The target is a probable phage-related protein from Gammaproteobacteria.

Target sequence: MPCSEGLIDLYANVTTCAKRCNGVQNDPINGIMGRSFYCLDERSGIDMLLVSKNPGISDPRENALYAPLGGRDRVHAHEDFVRTRFVGTNQIITSRYHANIINWVSVILNVPAEHDAVFSRVAMTALVKCHSANLKTDSLPDTTKNTCAGTFLYREIEMLKPKFLLALGGEAFDYLVRPNVRARHNLPVGKLYHPSWSNMRGGVAHYMAEELPKLREQFQRALAT

Starting binder sequence: SELEDLFEFLDKLLDQLAELRKAGKKLNMDFVRESMNAAFDYYGPSKEDREKYMKRFDEIDAI

Here is the predicted structure of the unmutated complex.
């Protein structure tokens, strides 16, 4: 695995974290563990760190893979599972969420729309590593964001040394741009909307023709500095 | 299918793009072309289907 032992150990601690944070579910013994980190190749240098709000509803098949494993083995199993969501297999097809990441991020990076082209320069994580406690939670408590960011996110940023944070959605963006949070990471922050949000904000044509070009310019400026 | 999802997306995109062009909106059409090609590379539609959608895009760009 072309990532440092320190990063692997950090992520192992995510998978075994037993904190009881508000608004999320966490049952690491049964494989309902912290997740959503993904780093294919740290050695290439990470230009951009994608930061989502938190993982979606847990997948029982994924949880069953993790339950019998120790922390480091969970990191490897989770990376394999995330890879299959991006590239698919005979049993698991890609999700629209993962397809959108490849398509939008490749355009922002100006690289081919391919998993390896994107993830040679990009890593992924979540602001809060745990699944929401209920299906319709729109917002997570600030104490939960502060605890999880303080425990993991700033260490991820120190290790990965990205030049740009790309928030996946408004809640992650709003957190990352808070003055006290920005003081901790000192990085430019962009926001990527889901296709459903671009429909609410003038539709997909407006998003592709106006918002994505601005985001590419912001990222390119970050690379130049 | 994934290709059906792509084609539904492209139809919606191009219909909206045409509406915006007819309304006189100034749009980054080169960026939309790049984004469509990225989607083609990801989903892998036939050369014939790619040409069909790009012809439709070019007609909108000419408005």
């Amino acid at each position: 695995m072309p990532c440092s032992e320190g990063l692997i150990d950090l992520y192992a601690n995510v998978t075994t974290c037993a904190k009881r944070c508000n608004g999320v579910q966490n049952d690491p013994i049964n494989g309902i563990m912290g997740r959503s980190f993904y780093c294919l190749d740290e050695r290439s240098g990470i230009d951009m760190l994608l930061v989502s709000k938190n993982p979606g509803i847990s997948d029982p098949r994924e949880n069953a893979l993790y339950a019998p494993l120790g922390g480091r083995d969970r990191v490897h199993a989770h990376e394999d599972f995330v890879r299959t969501r991006f590239v698919g297999t005979n049993q698991i097809i890609t999700s629209r969420y993962h397809a959108n990441i490849i398509n939008w991020v490749s355009v922002i990076l100006n690289v081919p729309a391919e998993h390896d082209a994107v993830f040679s320069r990009v890593a992924m994580t979540a602001l809060v590593k745990c699944h929401s406690a209920n299906l319709k939670t729109d917002s997570l408590p600030d104490t939960t964001k502060n605890t999880c960011a303080g425990t993991f996110l700033y260490r991820e940023i120190e290790m990965l040394k990205p030049k740009f944070l790309l928030a996946l959605g408004g809640e992650a963006f709003d957190y990352l741009v808070r003055p006290n949070v920005r003081a901790r990471h000192n990085l430019p922050v962009g926001k990527l909307y889901h296709p459903s949000w671009s429909n609410m904000r003038g539709g997909v044509a407006h998003y592709m023709a106006e918002e994505l070009p601005k985001l590419r310019e912001q990222f390119q400026r970050a690379l130049a500095t | 299918s994934e290709l059906e999802d792509l084609f539904e997306f492209l139809d919606k995109l191009l219909d909206q793009l045409a509406e915006l062009r007819k309304a006189g909106k100034k749009l980054n059409m080169d960026f939309v072309r790049e984004s469509m090609n990225a989607a083609f590379d990801y989903y892998g539609p036939s050369k014939e289907d790619r040409e069909k959608y790009m012809k439709r895009f070019d007609e909108i760009d000419a408005i």

All structures and binding effects described here are predicted by computation, and none has been measured in a laboratory.

## Design 1: Y43F

Y43, on the binder's second helix, only grazes target A99 and N103. With Y43F, predicted affinity stays about the same. The phenylalanine rests against A99, and the missing hydroxyl seems to matter little. The starting binder remains the template, the best design so far and the one that receives the next swap.

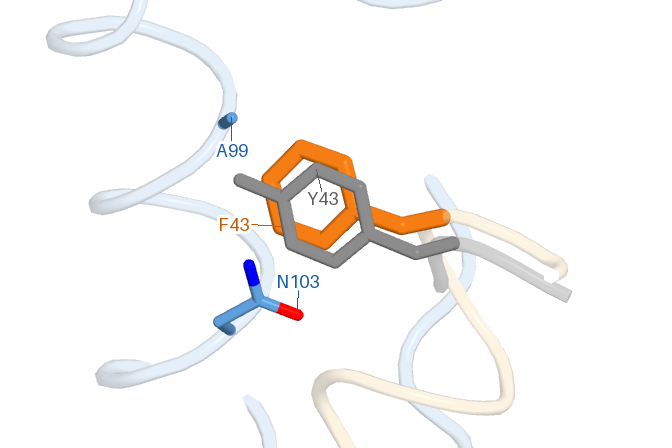
Y43F beside target A99 and N103, with the old side chain gray, the new one orange and target residues blue. Dashes in these pictures mark polar contacts in a single prediction; the text goes by what most predictions agree on, which may be fewer bonds.

## Design 2: E2Q

E2, at the start of the binder's first helix, hydrogen-bonds to target T94. E2Q removes its charge, and predicted affinity rises. Glutamine keeps the hydrogen bond, while binder L20 gains contact with target H206. That contact also appears with Y43F, to no benefit, so the contacts do not explain the gain. E2Q enters the template.

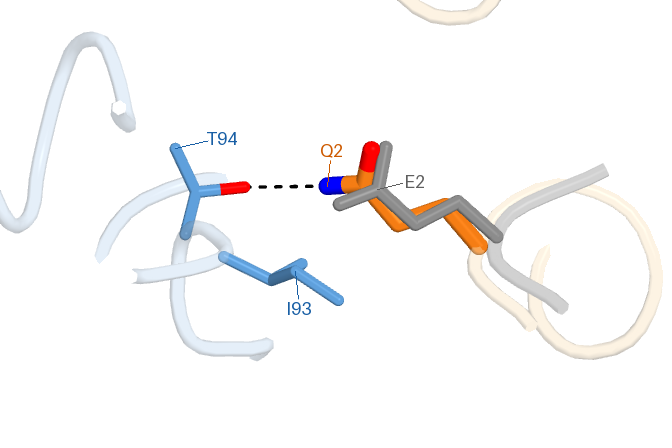
E2Q with target I93 and T94.

## Design 3: D41H

D41H replaces a second-helix aspartate that has no lasting contact with the target. Predicted affinity increases, and the swap is carried forward. Histidine lies against target A113 and E114 and hydrogen-bonds to E114. A ring that can donate a hydrogen bond probably suits this acidic loop residue better than another negative charge does. Elsewhere, binder E8 gains a salt bridge to target R96, and binder K12 meets target V204.

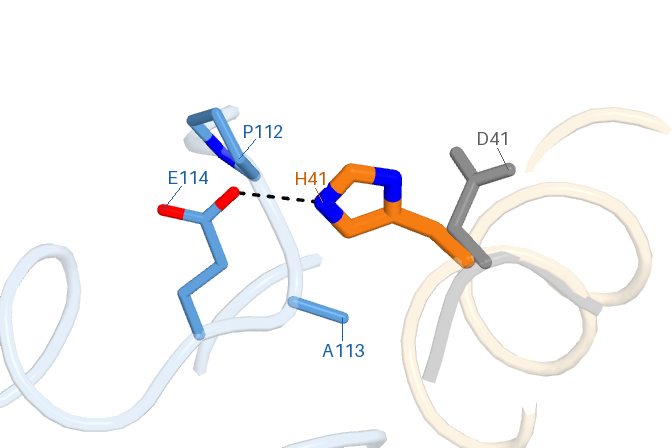
D41H with target P112, A113 and E114.

## Design 4: F31Y

F31, on the binder's second helix, nestles among target V107, L212, P213 and R216. F31Y adds a hydroxyl, and predicted affinity falls sharply. Tyrosine touches the same residues, so no lost contact accounts for the fall. A likely cause is the cost of placing a polar group in a close-fitting, largely nonpolar site. The template keeps F31.

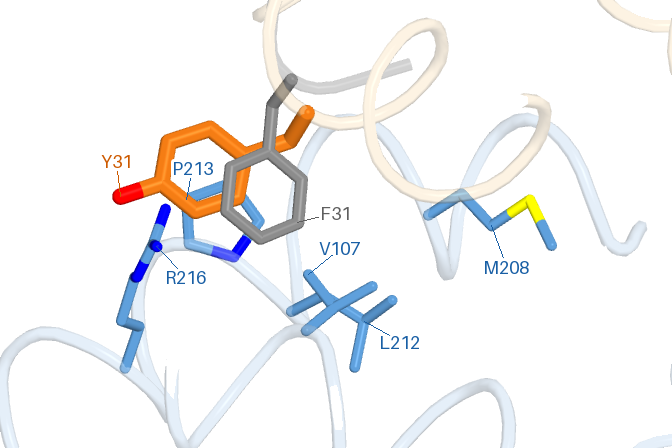
F31Y among target V107, M208, L212, P213 and R216.

## Design 5: L20W

The binder's first-helix L20 leans on target A205 and H206. Predicted affinity decreases greatly with L20W, and leucine stays. The variant has no reliably modelled pose, so its contacts are unknown. The broad indole may be too large for the space beside this target helix.

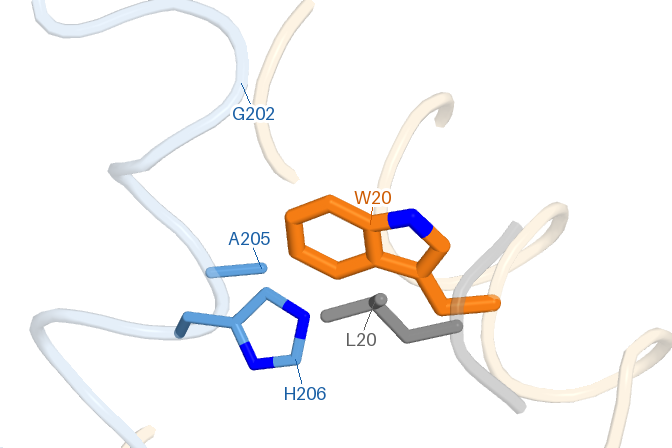
L20W with target G202, A205 and H206.

## Design 6: Y42L

Y42L changes a second-helix tyrosine that covers target A99, I102, N103 and A113. Predicted affinity falls. Leucine no longer reaches A113, though it keeps the other contacts, and binder Q2 trades its hydrogen bond to target T94 for contact with I93. The longer aromatic side chain probably spans this patch better, and it stays in the template.

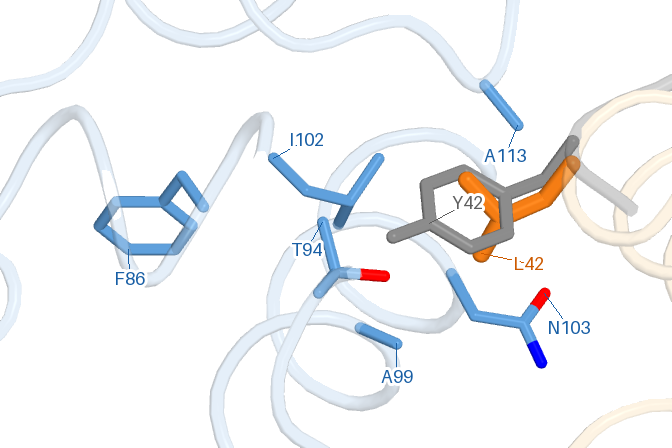
Y42L with target F86, T94, A99, I102, N103 and A113.

## Design 7: L13I

L13, in the binder's first helix, sits against target V204, A205 and M208. L13I leaves predicted affinity essentially unchanged and is not adopted. Isoleucine meets the same partners, suggesting that an aliphatic side chain of equal size serves about as well. Binder S35 gains contact with target M208, while binder K12 parts from V204.

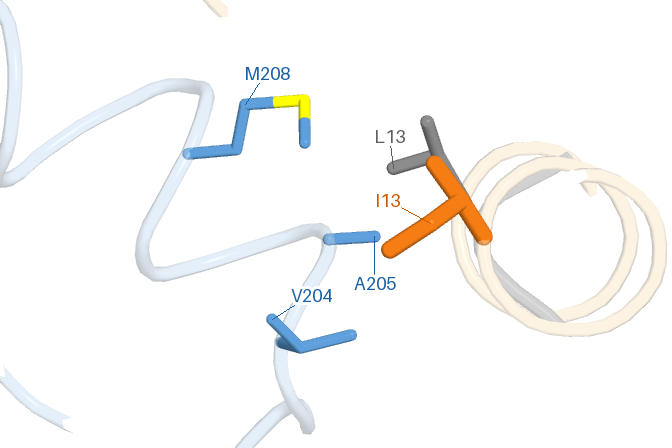
L13I against target V204, A205 and M208.

## Design 8: A38K

A38, on the binder's second helix, lightly brushes target N103, S106, V107 and A113. After A38K, predicted affinity holds roughly level. Lysine lies along S106 and V107 and hydrogen-bonds to the backbone of target V111, and binder S35 again meets target M208. The cost of ordering a flexible, charged side chain may offset these gains. The template retains alanine.

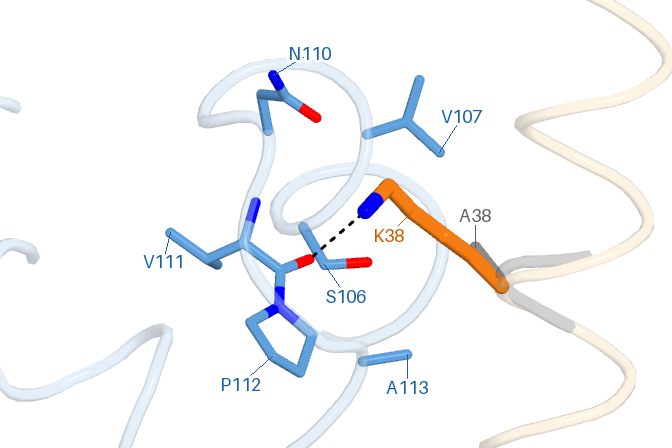
A38K with target S106, V107, N110, V111, P112 and A113.

## Design 9: K26R

K26, in the loop between the binder's first and second helices, makes only glancing contact with target E210. Predicted affinity hardly moves with K26R, and the swap is set aside. Arginine keeps the charge and the same marginal contact, so the target probably encounters little difference.

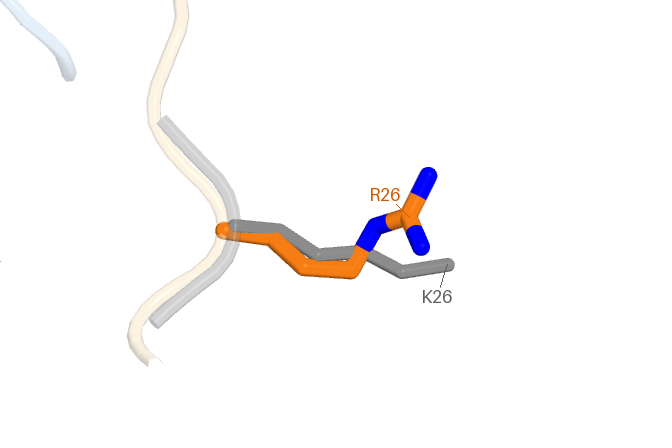
K26R, with no target residue near enough to be drawn.

## Design 10: Q16F

The binder's first-helix Q16 rests on target G203 and hydrogen-bonds to the backbone of V204 and A205, where a target helix begins. With Q16F, predicted affinity falls steeply, and no dependable pose emerges. Backbone groups at the start of a helix need hydrogen-bond partners, a role an amide can fill and a phenyl ring cannot. That loss, perhaps with the added bulk, is the likely cause. Q16 stays.

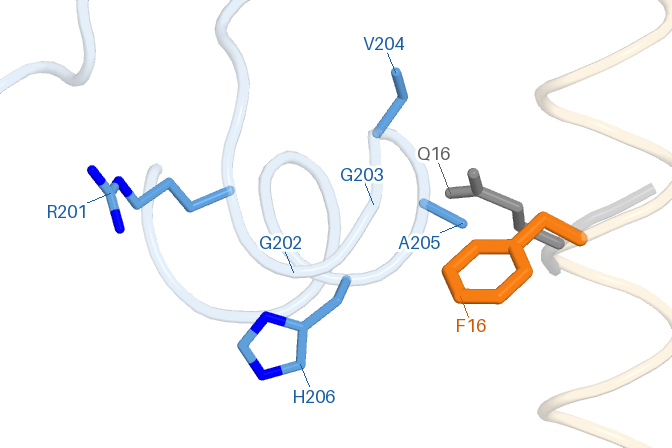
Q16F beside target residues R201 through H206.

## Design 11: V32F

V32F puts an aromatic ring in place of a second-helix valine that touches target M208 and A209. There is a large decrease in predicted affinity, and the binder cannot be placed with confidence. Valine probably sits where the helices approach too closely to admit a ring. The template is unchanged.

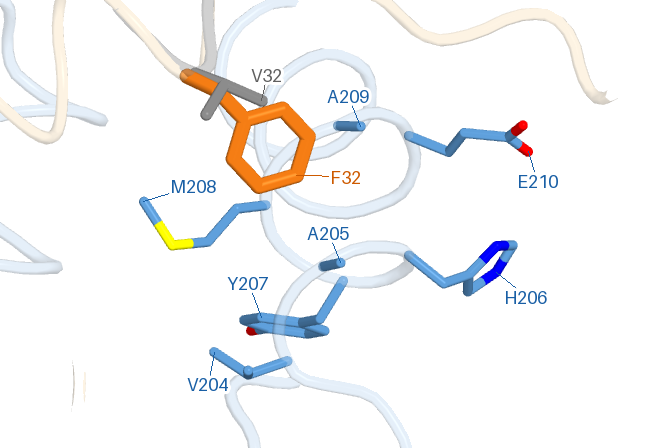
V32F laid onto the template's pose, with target residues V204 through E210.

## Design 12: E8Q

E8, on the binder's first helix, forms a salt bridge with target R96. E8Q neutralizes it, and predicted affinity is about the same. Glutamine merely skims target W197, and binder K12 loses contact with target V204. The salt bridge thus appears dispensable, perhaps because water competes for both charges. The swap is not kept.

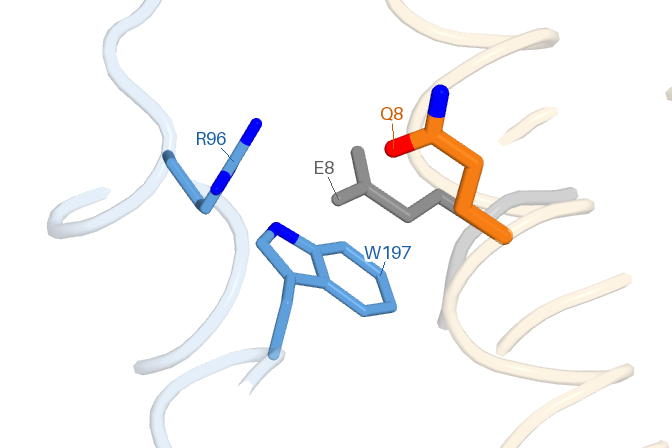
E8Q with target R96 and W197.

## Design 13: K12E

K12E reverses the charge of a first-helix residue that lies against target V204. Predicted affinity shows no clear change, and lysine remains. Glutamate touches V204 too, which suggests that this contact uses the side chain's hydrocarbon stem and depends little on the charge at its tip.

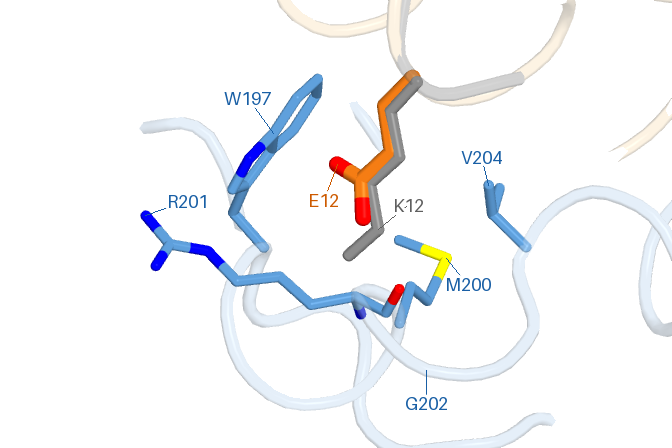
K12E with target W197, M200, R201, G202 and V204.

## Design 14: L13F

L13F returns to the binder leucine that contacts target V204, A205 and M208. Predicted affinity decreases. Phenylalanine keeps those partners, but binder K12 loses V204 and binder V32 loses M208. The K12 contact also disappears with L13I at no evident cost, so the likelier problem is that the larger ring disturbs the fit around M208. The template keeps leucine.

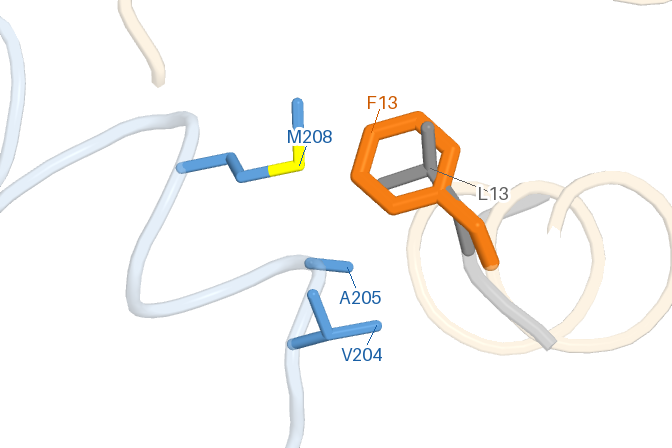
L13F against target V204, A205 and M208.

## Design 15: A39R

A39, on the binder's second helix, scarcely reaches target N103. With A39R, predicted affinity rises, and this design becomes the template. Arginine settles against N103, binder S35 meets target M208, and binder E8 gives up its salt bridge to target R96. Since the S35 contact brings no gain with L13I or A38K, the fuller contact with N103 is the more plausible source of the rise.

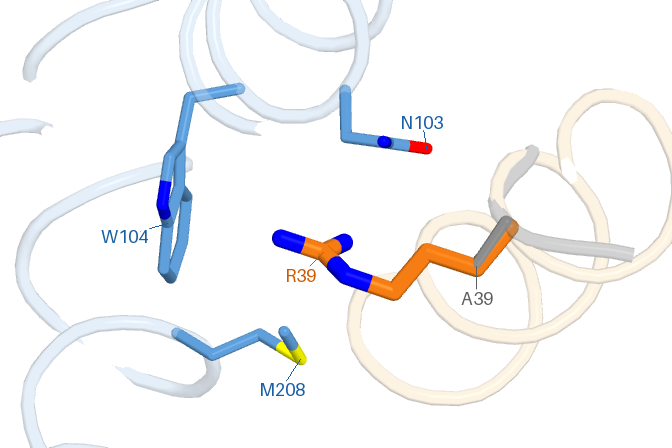
A39R with target N103, W104 and M208.

## Design 16: S35F

S35, a small residue on the binder's second helix, now touches target M208. Predicted affinity falls a long way with S35F. The ring contacts target N103, W104, V107 and M208, and binder R39 gains a hydrogen bond to target N100, but binder F9 loses W104 and M208. The new ring apparently crowds F9 out of its site, at a cost that its own contacts cannot repay. Serine stays.

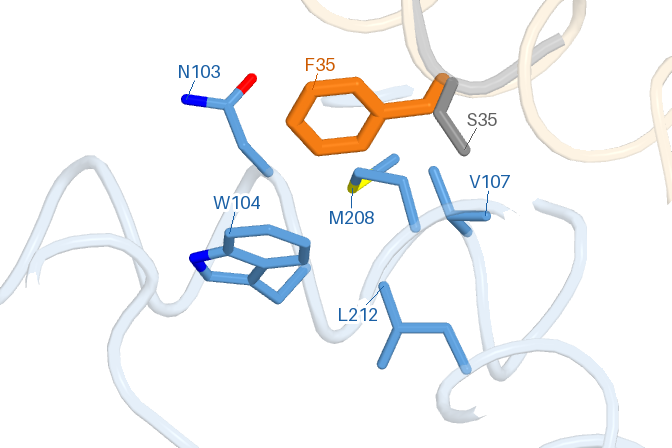
S35F among target N103, W104, V107, M208 and L212.

## Design 17: Y42L

Y42L is now made on the template carrying A39R, where the tyrosine still covers target A99, I102, N103 and A113. Once more, predicted affinity decreases. Leucine touches target I93, A99 and I102 but misses N103 and A113, and binder Q2 again loses its hydrogen bond to target T94. The repeated result supports a need for tyrosine's reach, and Y42 is retained.

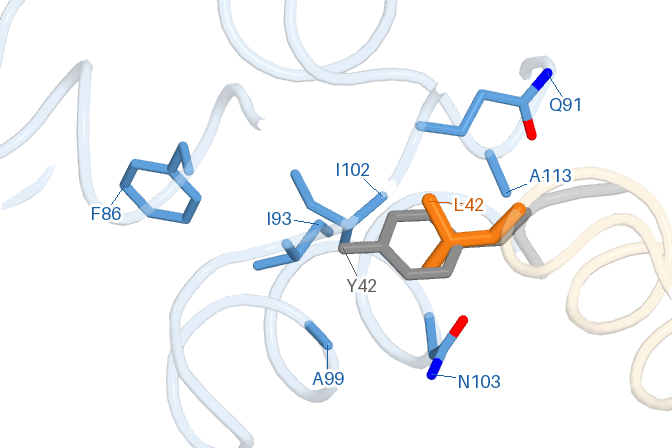
Y42L with target F86, Q91, I93, A99, I102, N103 and A113.

## Design 18: F9Y

F9, on the binder's first helix, fits against target W104, V204 and M208. With F9Y, predicted affinity falls, and the swap is dropped. Tyrosine keeps only V204, and binder S35 loses M208. Binder E8 regains its salt bridge to target R96 and binder R39 hydrogen-bonds to target N100, without making up the loss. The hydroxyl probably keeps the ring from settling into this nonpolar site.

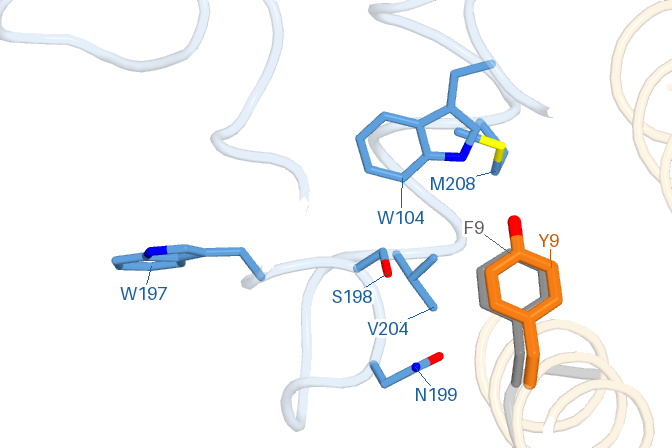
F9Y with target W104, W197, S198, N199, V204 and M208.

## The final design

The best design is E2Q+D41H+A39R. Its predicted affinity is far above that of the starting binder, and its interface is modelled with confidence.

Final binder sequence: SQLEDLFEFLDKLLDQLAELRKAGKKLNMDFVRESMNARFHYYGPSKEDREKYMKRFDEIDAI

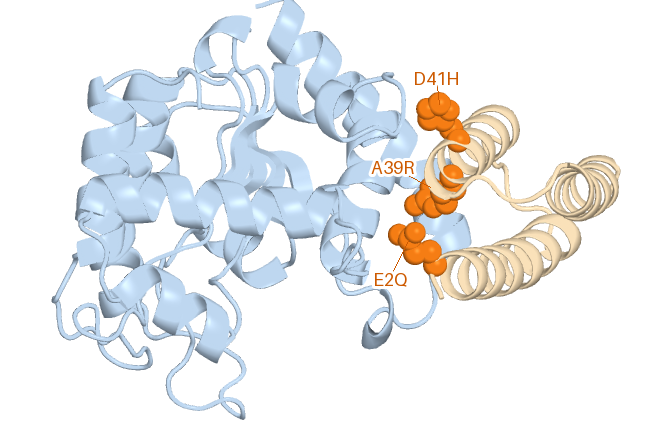
The whole final complex, with the target pale blue, the binder pale orange and the side chains of E2Q+D41H+A39R as orange spheres.

## What the target wants

The predictions favor a closely fitted nonpolar core against target W104, V107 and the helix running from V204 to R216. On the binder, that means phenylalanine at 9 and 31, leucine or isoleucine at 13, leucine at 20, valine at 32 and a small residue such as serine at 35. They also favor keeping Q16, which hydrogen-bonds to the target backbone at V204 and A205, and Y42, which spans the target surface from A99 to A113.

The predicted gains lie around this core: a neutral amide at binder position 2 beside target T94, histidine at 41 beside target E114, and arginine at 39 against target N103. Binder positions 8, 12, 26, 38 and 43 tolerate the swaps tried without benefiting. The salt bridges from binder D5 to target R96 and from binder E34 to target R216 appear in both the starting and final models but are untested, as are the contacts of binder L17, L27 and N28.

The predictions disfavor a hydroxyl on binder F9 or F31, bulky aromatic rings at 13, 16, 20, 32 or 35, and leucine at 42. Added contacts alone are a poor guide, especially when they displace a side chain that already fits.